Shaping a minibinder against an ArsR-type protein

The surface covered by this binder consisted mostly of helices from the two ends of an HTH arsR-type domain-containing protein, and it mixed leucines, alanines and other hydrophobic residues with a few polar ones.

Target sequence: MQDAADDASELLKALANRHRLLILCQLIDGERSVGQLAEFLGIRDSTVSQHLALLRRDRIIAGRRDGQTIWYRIESEPARNVIAALYGSFCAV

Starting minibinder, 77 residues: SNNMTPEEKAARKKELRENLVQLRAIIAASKRFYRFYKRLRAAGGTPEIERAIAFFKGLIIGFKVVYAETKAELDSL

Modelled complex:
């Protein structure tokens, strides 16, 4: 069952993980592929895909298919607002 | 939880500890922004300033709940 309180709770829980926070940091200015995110985080594509699946399940991000590549973007405006508000504290590395 | 291998449990504990560090930092930053906008309100509030105060207050409250849940899971392992 999904409602506004559940959405907010899942958003904050998603941001509690360093890799997911950094993924959202990388998406603030545009779309990224799994490969680009994996390169940035220095971890395996499969690990990034697991984080993206959770973020997509919670409707925080969306994917756009272009050929063999899926381009991810932030879909949730609340998520964008939280990341933007905290950007200088956590994303500028 | 009892179905985890020792290796899986150790990896989960490490992840949860890292998440707690992250949560402390997020809460601290949210408190700084909250206090900043409260000072701006004292000098002349606007609807935008009121929204910012409410927003960061909500983040502090919400992330503290997530912190408590994360700590409880860690303690259970």
């Amino acid at each position: 069952m999904q409602d506004a309180a559940d959405d907010a709770s899942e958003l904050l829980k998603a941001l509690a993980n360093r890799h997911r926070l950094l993924i959202l940091c990388q998406l603030i200015d545009g779309e990224r592929s799994v490969g680009q995110l994996a390169e940035f985080l220095g971890i395996r594509d499969s690990t990034v895909s697991q984080h993206l699946a959770l973020l997509r399940r919670d409707r925080i991000i969306a994917g756009r298919r272009d050929g063999q590549t899926i381009w991810y973007r932030i879909e949730s405006e609340p998520a964008r607002n939280v990341i933007a508000a905290l950007y200088g504290s956590f994303c500028a590395v | 939880s009892n179905n985890m291998t020792p290796e899986e449990k150790a990896a989960r504990k490490k992840e949860l500890r890292e998440n707690l560090v992250q949560l402390r930092a997020i809460i601290a930053a949210s408190k700084r922004f909250y206090r900043f906008y409260k000072r701006l309100r004292a000098a002349g509030g606007t609807p935008e300033i009121e929204r910012a105060i409410a927003f960061f207050k909500g983040l502090i409250i919400g992330f503290k709940v997530v912190y408590a849940e994360t700590k409880a899971e860690l303690d259970s392992l």

Binder helix 1 lay against target A16, N17, L21, L86 and F90, while helix 2 covered target L12, K13, L15, N81, V82 and A85. All structures and binding outcomes here were computed, not measured. Each mutant was made from the best binder so far, the working design.

The first mutant changed L to Y at position 23 and I to S at position 26. Predicted affinity fell sharply. These helix 1 residues had rested on target A16 and F90, respectively, and no reliable binding pose remained. Crowding by tyrosine or lost hydrophobic contact at serine could be responsible.

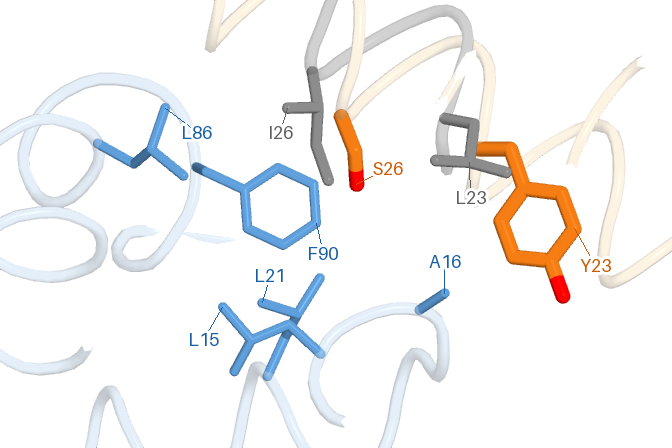
Substitutions L to Y at position 23 and I to S at position 26, old side chains gray and new orange, with target residues including A16 and F90 in blue. Dashes in these pictures mark polar contacts in a single prediction; the text counts only contacts that most of the models share.

Changing A to E at position 25 and F to Y at position 56 improved predicted binding. Binder E25 kept alanine's contact with target F90, while Y56 stayed against target A85 and added a hydrogen bond to its backbone. That bond may explain the gain, though neither substitution was tested alone. Binder E15 lost its hydrogen bond to target N17. This became the working design.

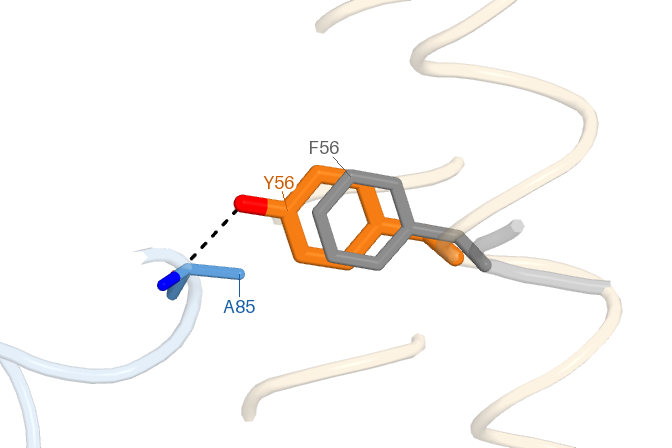
F to Y at position 56, beside target A85.

E to F at position 25, with Y to F at position 56, was computed to be unfavorable. Binder F25 reached target S89 as well as F90, but removing the tyrosine hydroxyl removed the bond to target A85. Binder A29 and F55 also lost touch with target F90 and N81, respectively.

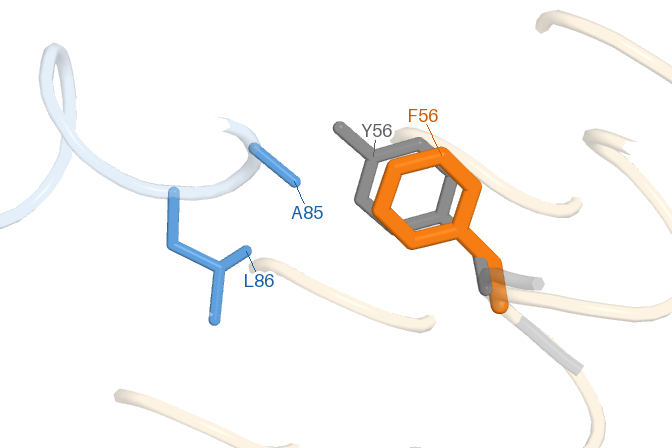
Y to F at position 56, near target A85 and L86.

Next came N to D at position 19 and V to T at position 66, which greatly reduced predicted binding. Binder N19 had hydrogen-bonded to target N17 and the A16 backbone, and V66 had leaned on target L12 and K13. The mutant could not be placed with confidence, leaving either substitution suspect.

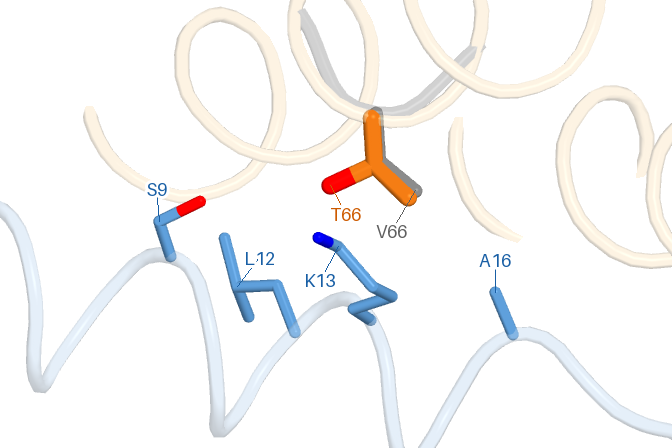
V to T at position 66, overlaid on the earlier pose near target L12 and K13.

Pairing A to K at position 43 with V to T at position 66 was predicted to destabilize the complex severely. The pose was again uncertain. Binder A43 had no consistent target contact, so suspicion fell on the shared threonine, which would put a hydroxyl near the target's nonpolar L12.

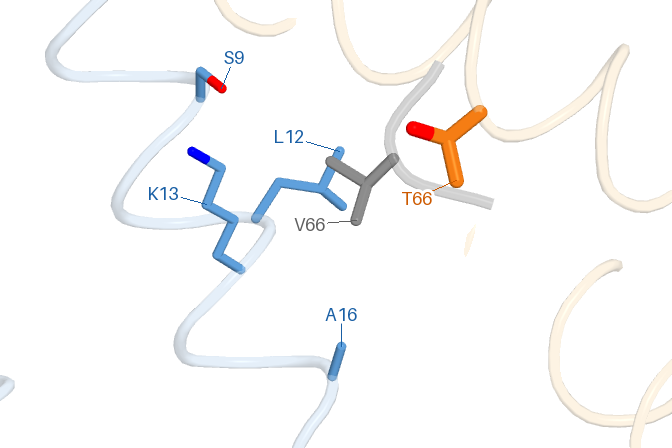
V to T at position 66, with target S9, L12, K13 and A16.

With A to M at position 29 and S to N at position 30, predicted affinity fell steeply. Methionine extended beyond target F90 to L86 and S89, while position 30 still only grazed L86. Binder N19 lost its hydrogen bond to target N17, suggesting that added bulk shifted helix 1.

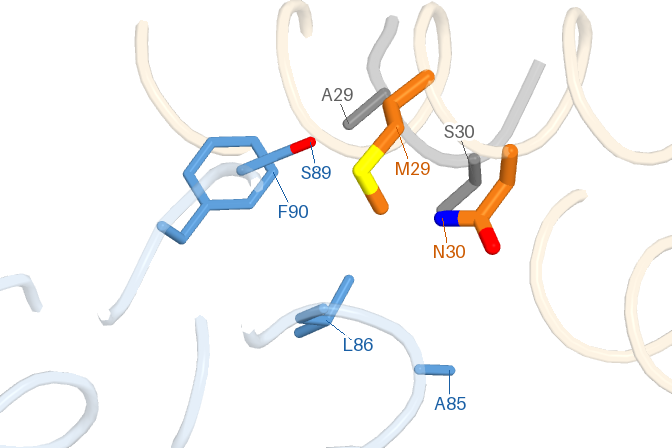
A to M at position 29 and S to N at position 30, near target L86 and F90.

F to L at position 33 and Y to A at position 56 left predicted binding essentially unchanged. Binder L33 settled against target A85, which F33 had only brushed, perhaps offsetting the loss of tyrosine's packing and hydrogen bond there. Binder N19 also stopped packing against target A16. Neither substitution was kept.

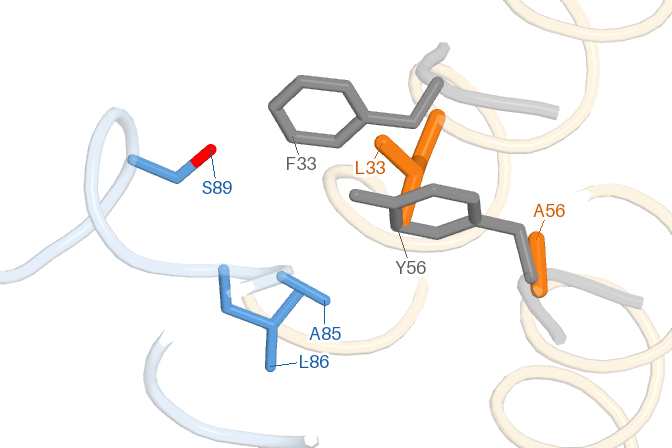
F to L at position 33 and Y to A at position 56, around target A85.

Substituting N to S at position 19 and I to R at position 26 was computed to be highly unfavorable. No dependable pose emerged. Serine may have been too short for asparagine's hydrogen bonds, and arginine would bring charge to the spot where isoleucine had met target F90.

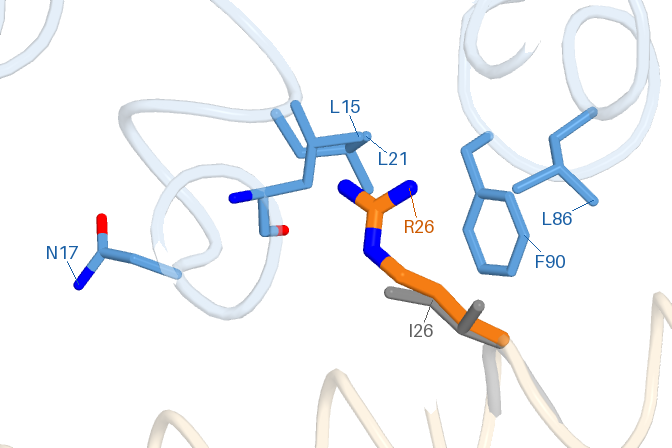
I to R at position 26, overlaid on the earlier pose near target L21 and F90.

A to V at position 29, together with Y to V at position 56, reduced predicted binding by a wide margin. Binder V29 touched target S89 as well as F90, but V56 made no lasting contact, and binder N19 lost its bond to target N17. As with methionine, a larger residue at position 29 may have nudged the helix.

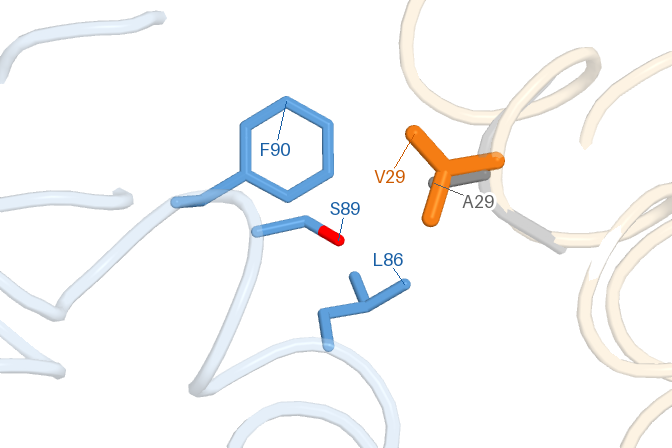
A to V at position 29, facing target L86, S89 and F90.

The next mutant carried E to L at position 15 and N to L at position 19, and predicted affinity dropped heavily. Its placement was unresolved. Binder E15 had only skimmed target N17, so replacing the hydrogen-bonding N19 with a nonpolar residue seems the likelier cause.

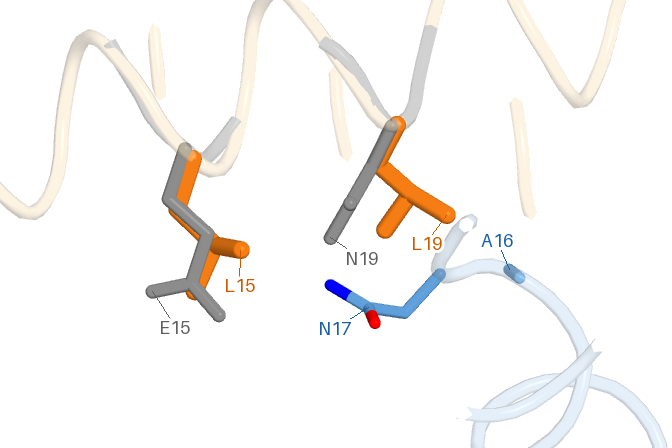
E to L at position 15 and N to L at position 19, overlaid on the earlier pose near target A16 and N17.

N to D at position 19 and Q to N at position 22 greatly improved predicted binding. Binder D19 stayed against target A16 and N17 without asparagine's hydrogen bonds. The shorter N22 gave up target L21, kept R18, and hydrogen-bonded to the backbone of L15 and A16. Binder E25 also gained a salt bridge with target R18.

This polar network plausibly anchored helix 1, although the credit belongs to the pair. It also suggested that aspartate had not been the main problem in the earlier mutant carrying threonine. Both substitutions entered the working design.

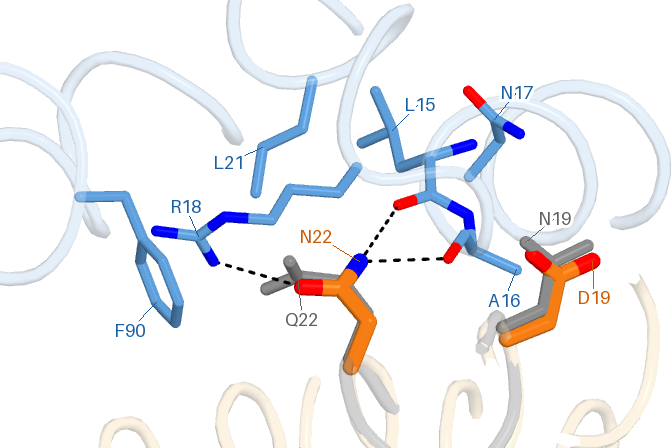
N to D at position 19 and Q to N at position 22, with target L15, A16, N17 and R18.

Combining F to L at position 33 with V to Y at position 66 was predicted to be strongly destabilizing. No convincing pose was found. Binder L33 had been tolerated in another pairing, so tyrosine was probably too large for valine's place against target L12 and K13.

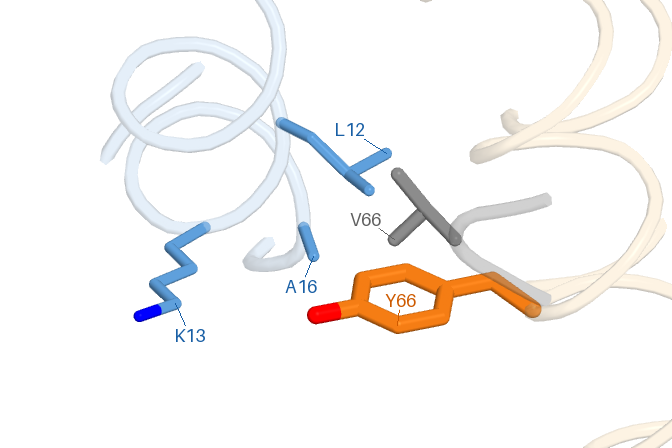
V to Y at position 66, beside target L12, K13 and A16.

On helix 2, F to H at position 55 and F to Y at position 63 sharply lowered predicted affinity. Binder F55 had covered target N81, V82 and A85, and F63 had nestled among target L12, L15 and V82. More polar rings may suit these largely hydrophobic sites poorly, but there was no trustworthy pose to check.

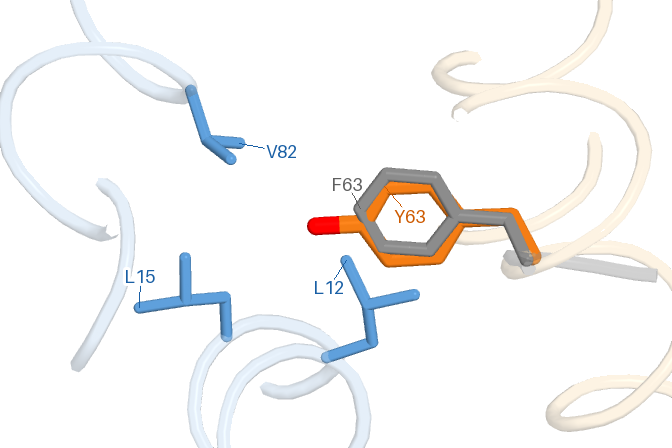
F to Y at position 63, among target L12, L15 and V82.

A to L at position 29 and Y to W at position 56 reduced predicted binding. Leucine added target S89, and tryptophan added target L86 but lacked the bond to the A85 backbone. Although binder D19 gained a hydrogen bond to target N17, binder F55 and L59 lost target N81 and L86, respectively. The larger residues may have displaced their neighbors.

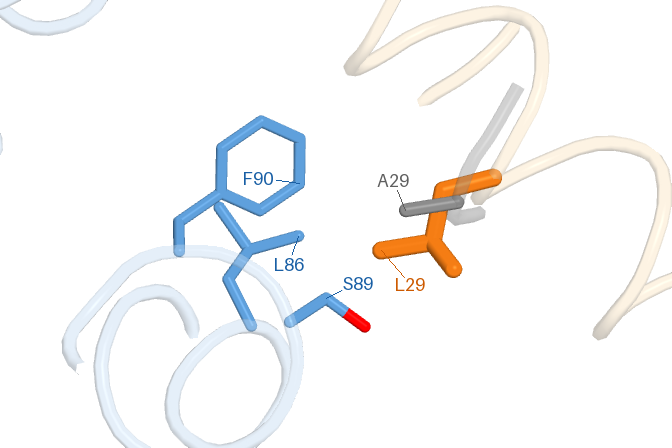
A to L at position 29, near target L86, S89 and F90.

N to T at position 22, with V to K at position 66, was computed to be very unfavorable. The binder had no well-defined pose. Threonine probably could not reproduce asparagine's bonds to the target backbone, and lysine would place a positive charge beside target L12 and K13.

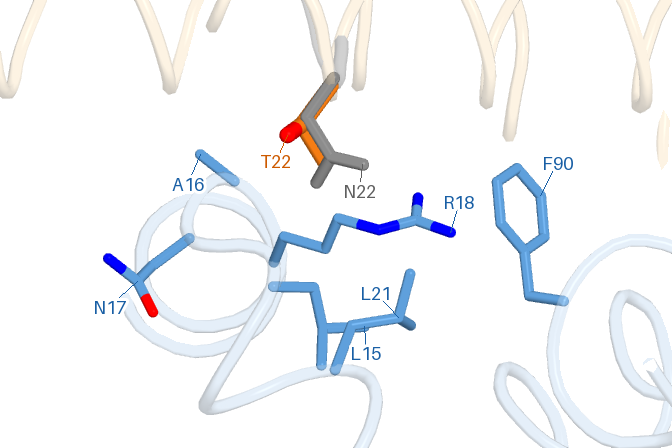
N to T at position 22, overlaid on the earlier pose near target L15, A16 and R18.

After D to Y at position 19 and R to L at position 32, predicted affinity fell far below that of the working design. The pose became unreliable. Binder R32 had made only glancing contact with target S89, so a bulky ring beside target A16 and N17 is the more plausible cause.

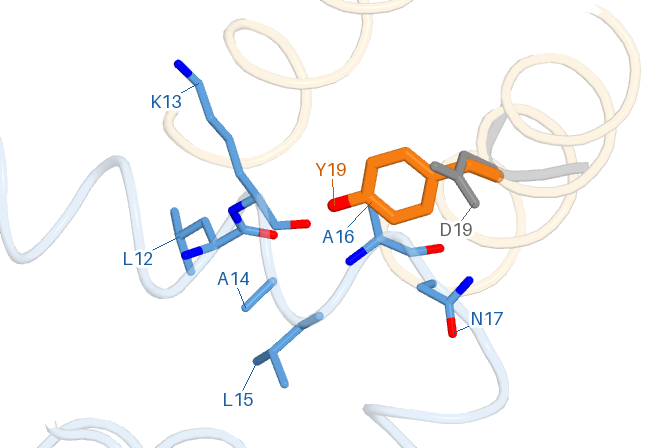
D to Y at position 19, overlaid on the earlier pose near target A16 and N17.

I to R at position 26 and F to Y at position 63 drastically reduced predicted binding, and the complex could not be modelled confidently. Binder I26 had contacted target L21 and F90, and F63 target L12, L15 and V82. Both substitutions added polarity at hydrophobic sites, so either could have done the damage.

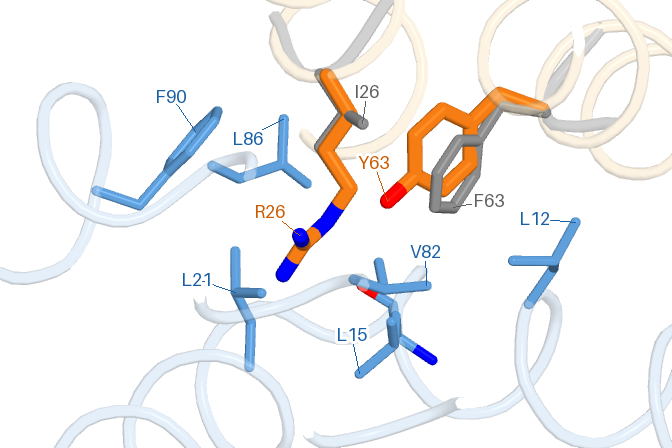
I to R at position 26 and F to Y at position 63, overlaid on the earlier pose near target L12, L21, V82 and F90.

The best design carried D19, N22, E25 and Y56, and its predicted binding was much improved over the start, with a confidently modelled interface.

Its sequence: SNNMTPEEKAARKKELREDLVNLREIIAASKRFYRFYKRLRAAGGTPEIERAIAFYKGLIIGFKVVYAETKAELDSL

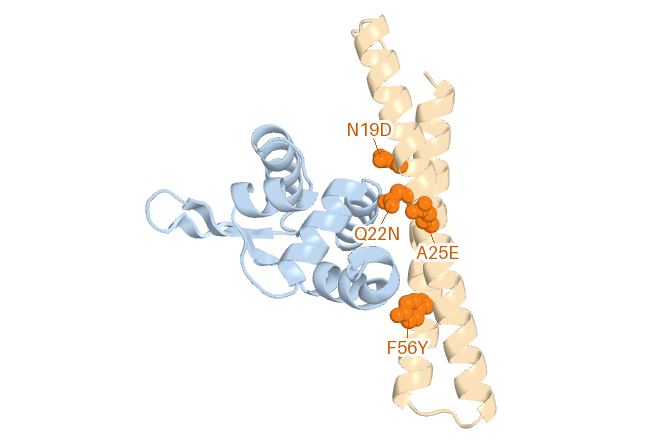
The whole complex, target pale blue and binder pale orange, with side chains that differ from the start as orange spheres.

The predictions favor a hydrophobic binder face: L23 against target A16, I26 against L21 and F90, F55 and L59 around V82, F63 against L12 and L15, and a compact V66 beside L12 and K13. They also favor well-placed polar groups: a short D19 by the target's N17 loop, N22 bonding to the backbone of L15 and A16, and E25 pairing with R18. Binder Y56 offers a hydrogen bond to target A85, though alanine was tolerated there alongside L33.

Because substitutions came in pairs, the warnings are inferences. The predictions argue against polar or charged residues at binder positions 26, 63 and 66, bulky ones at 19 and 66, and anything larger than alanine at 29, where extra contacts never came with better predicted binding.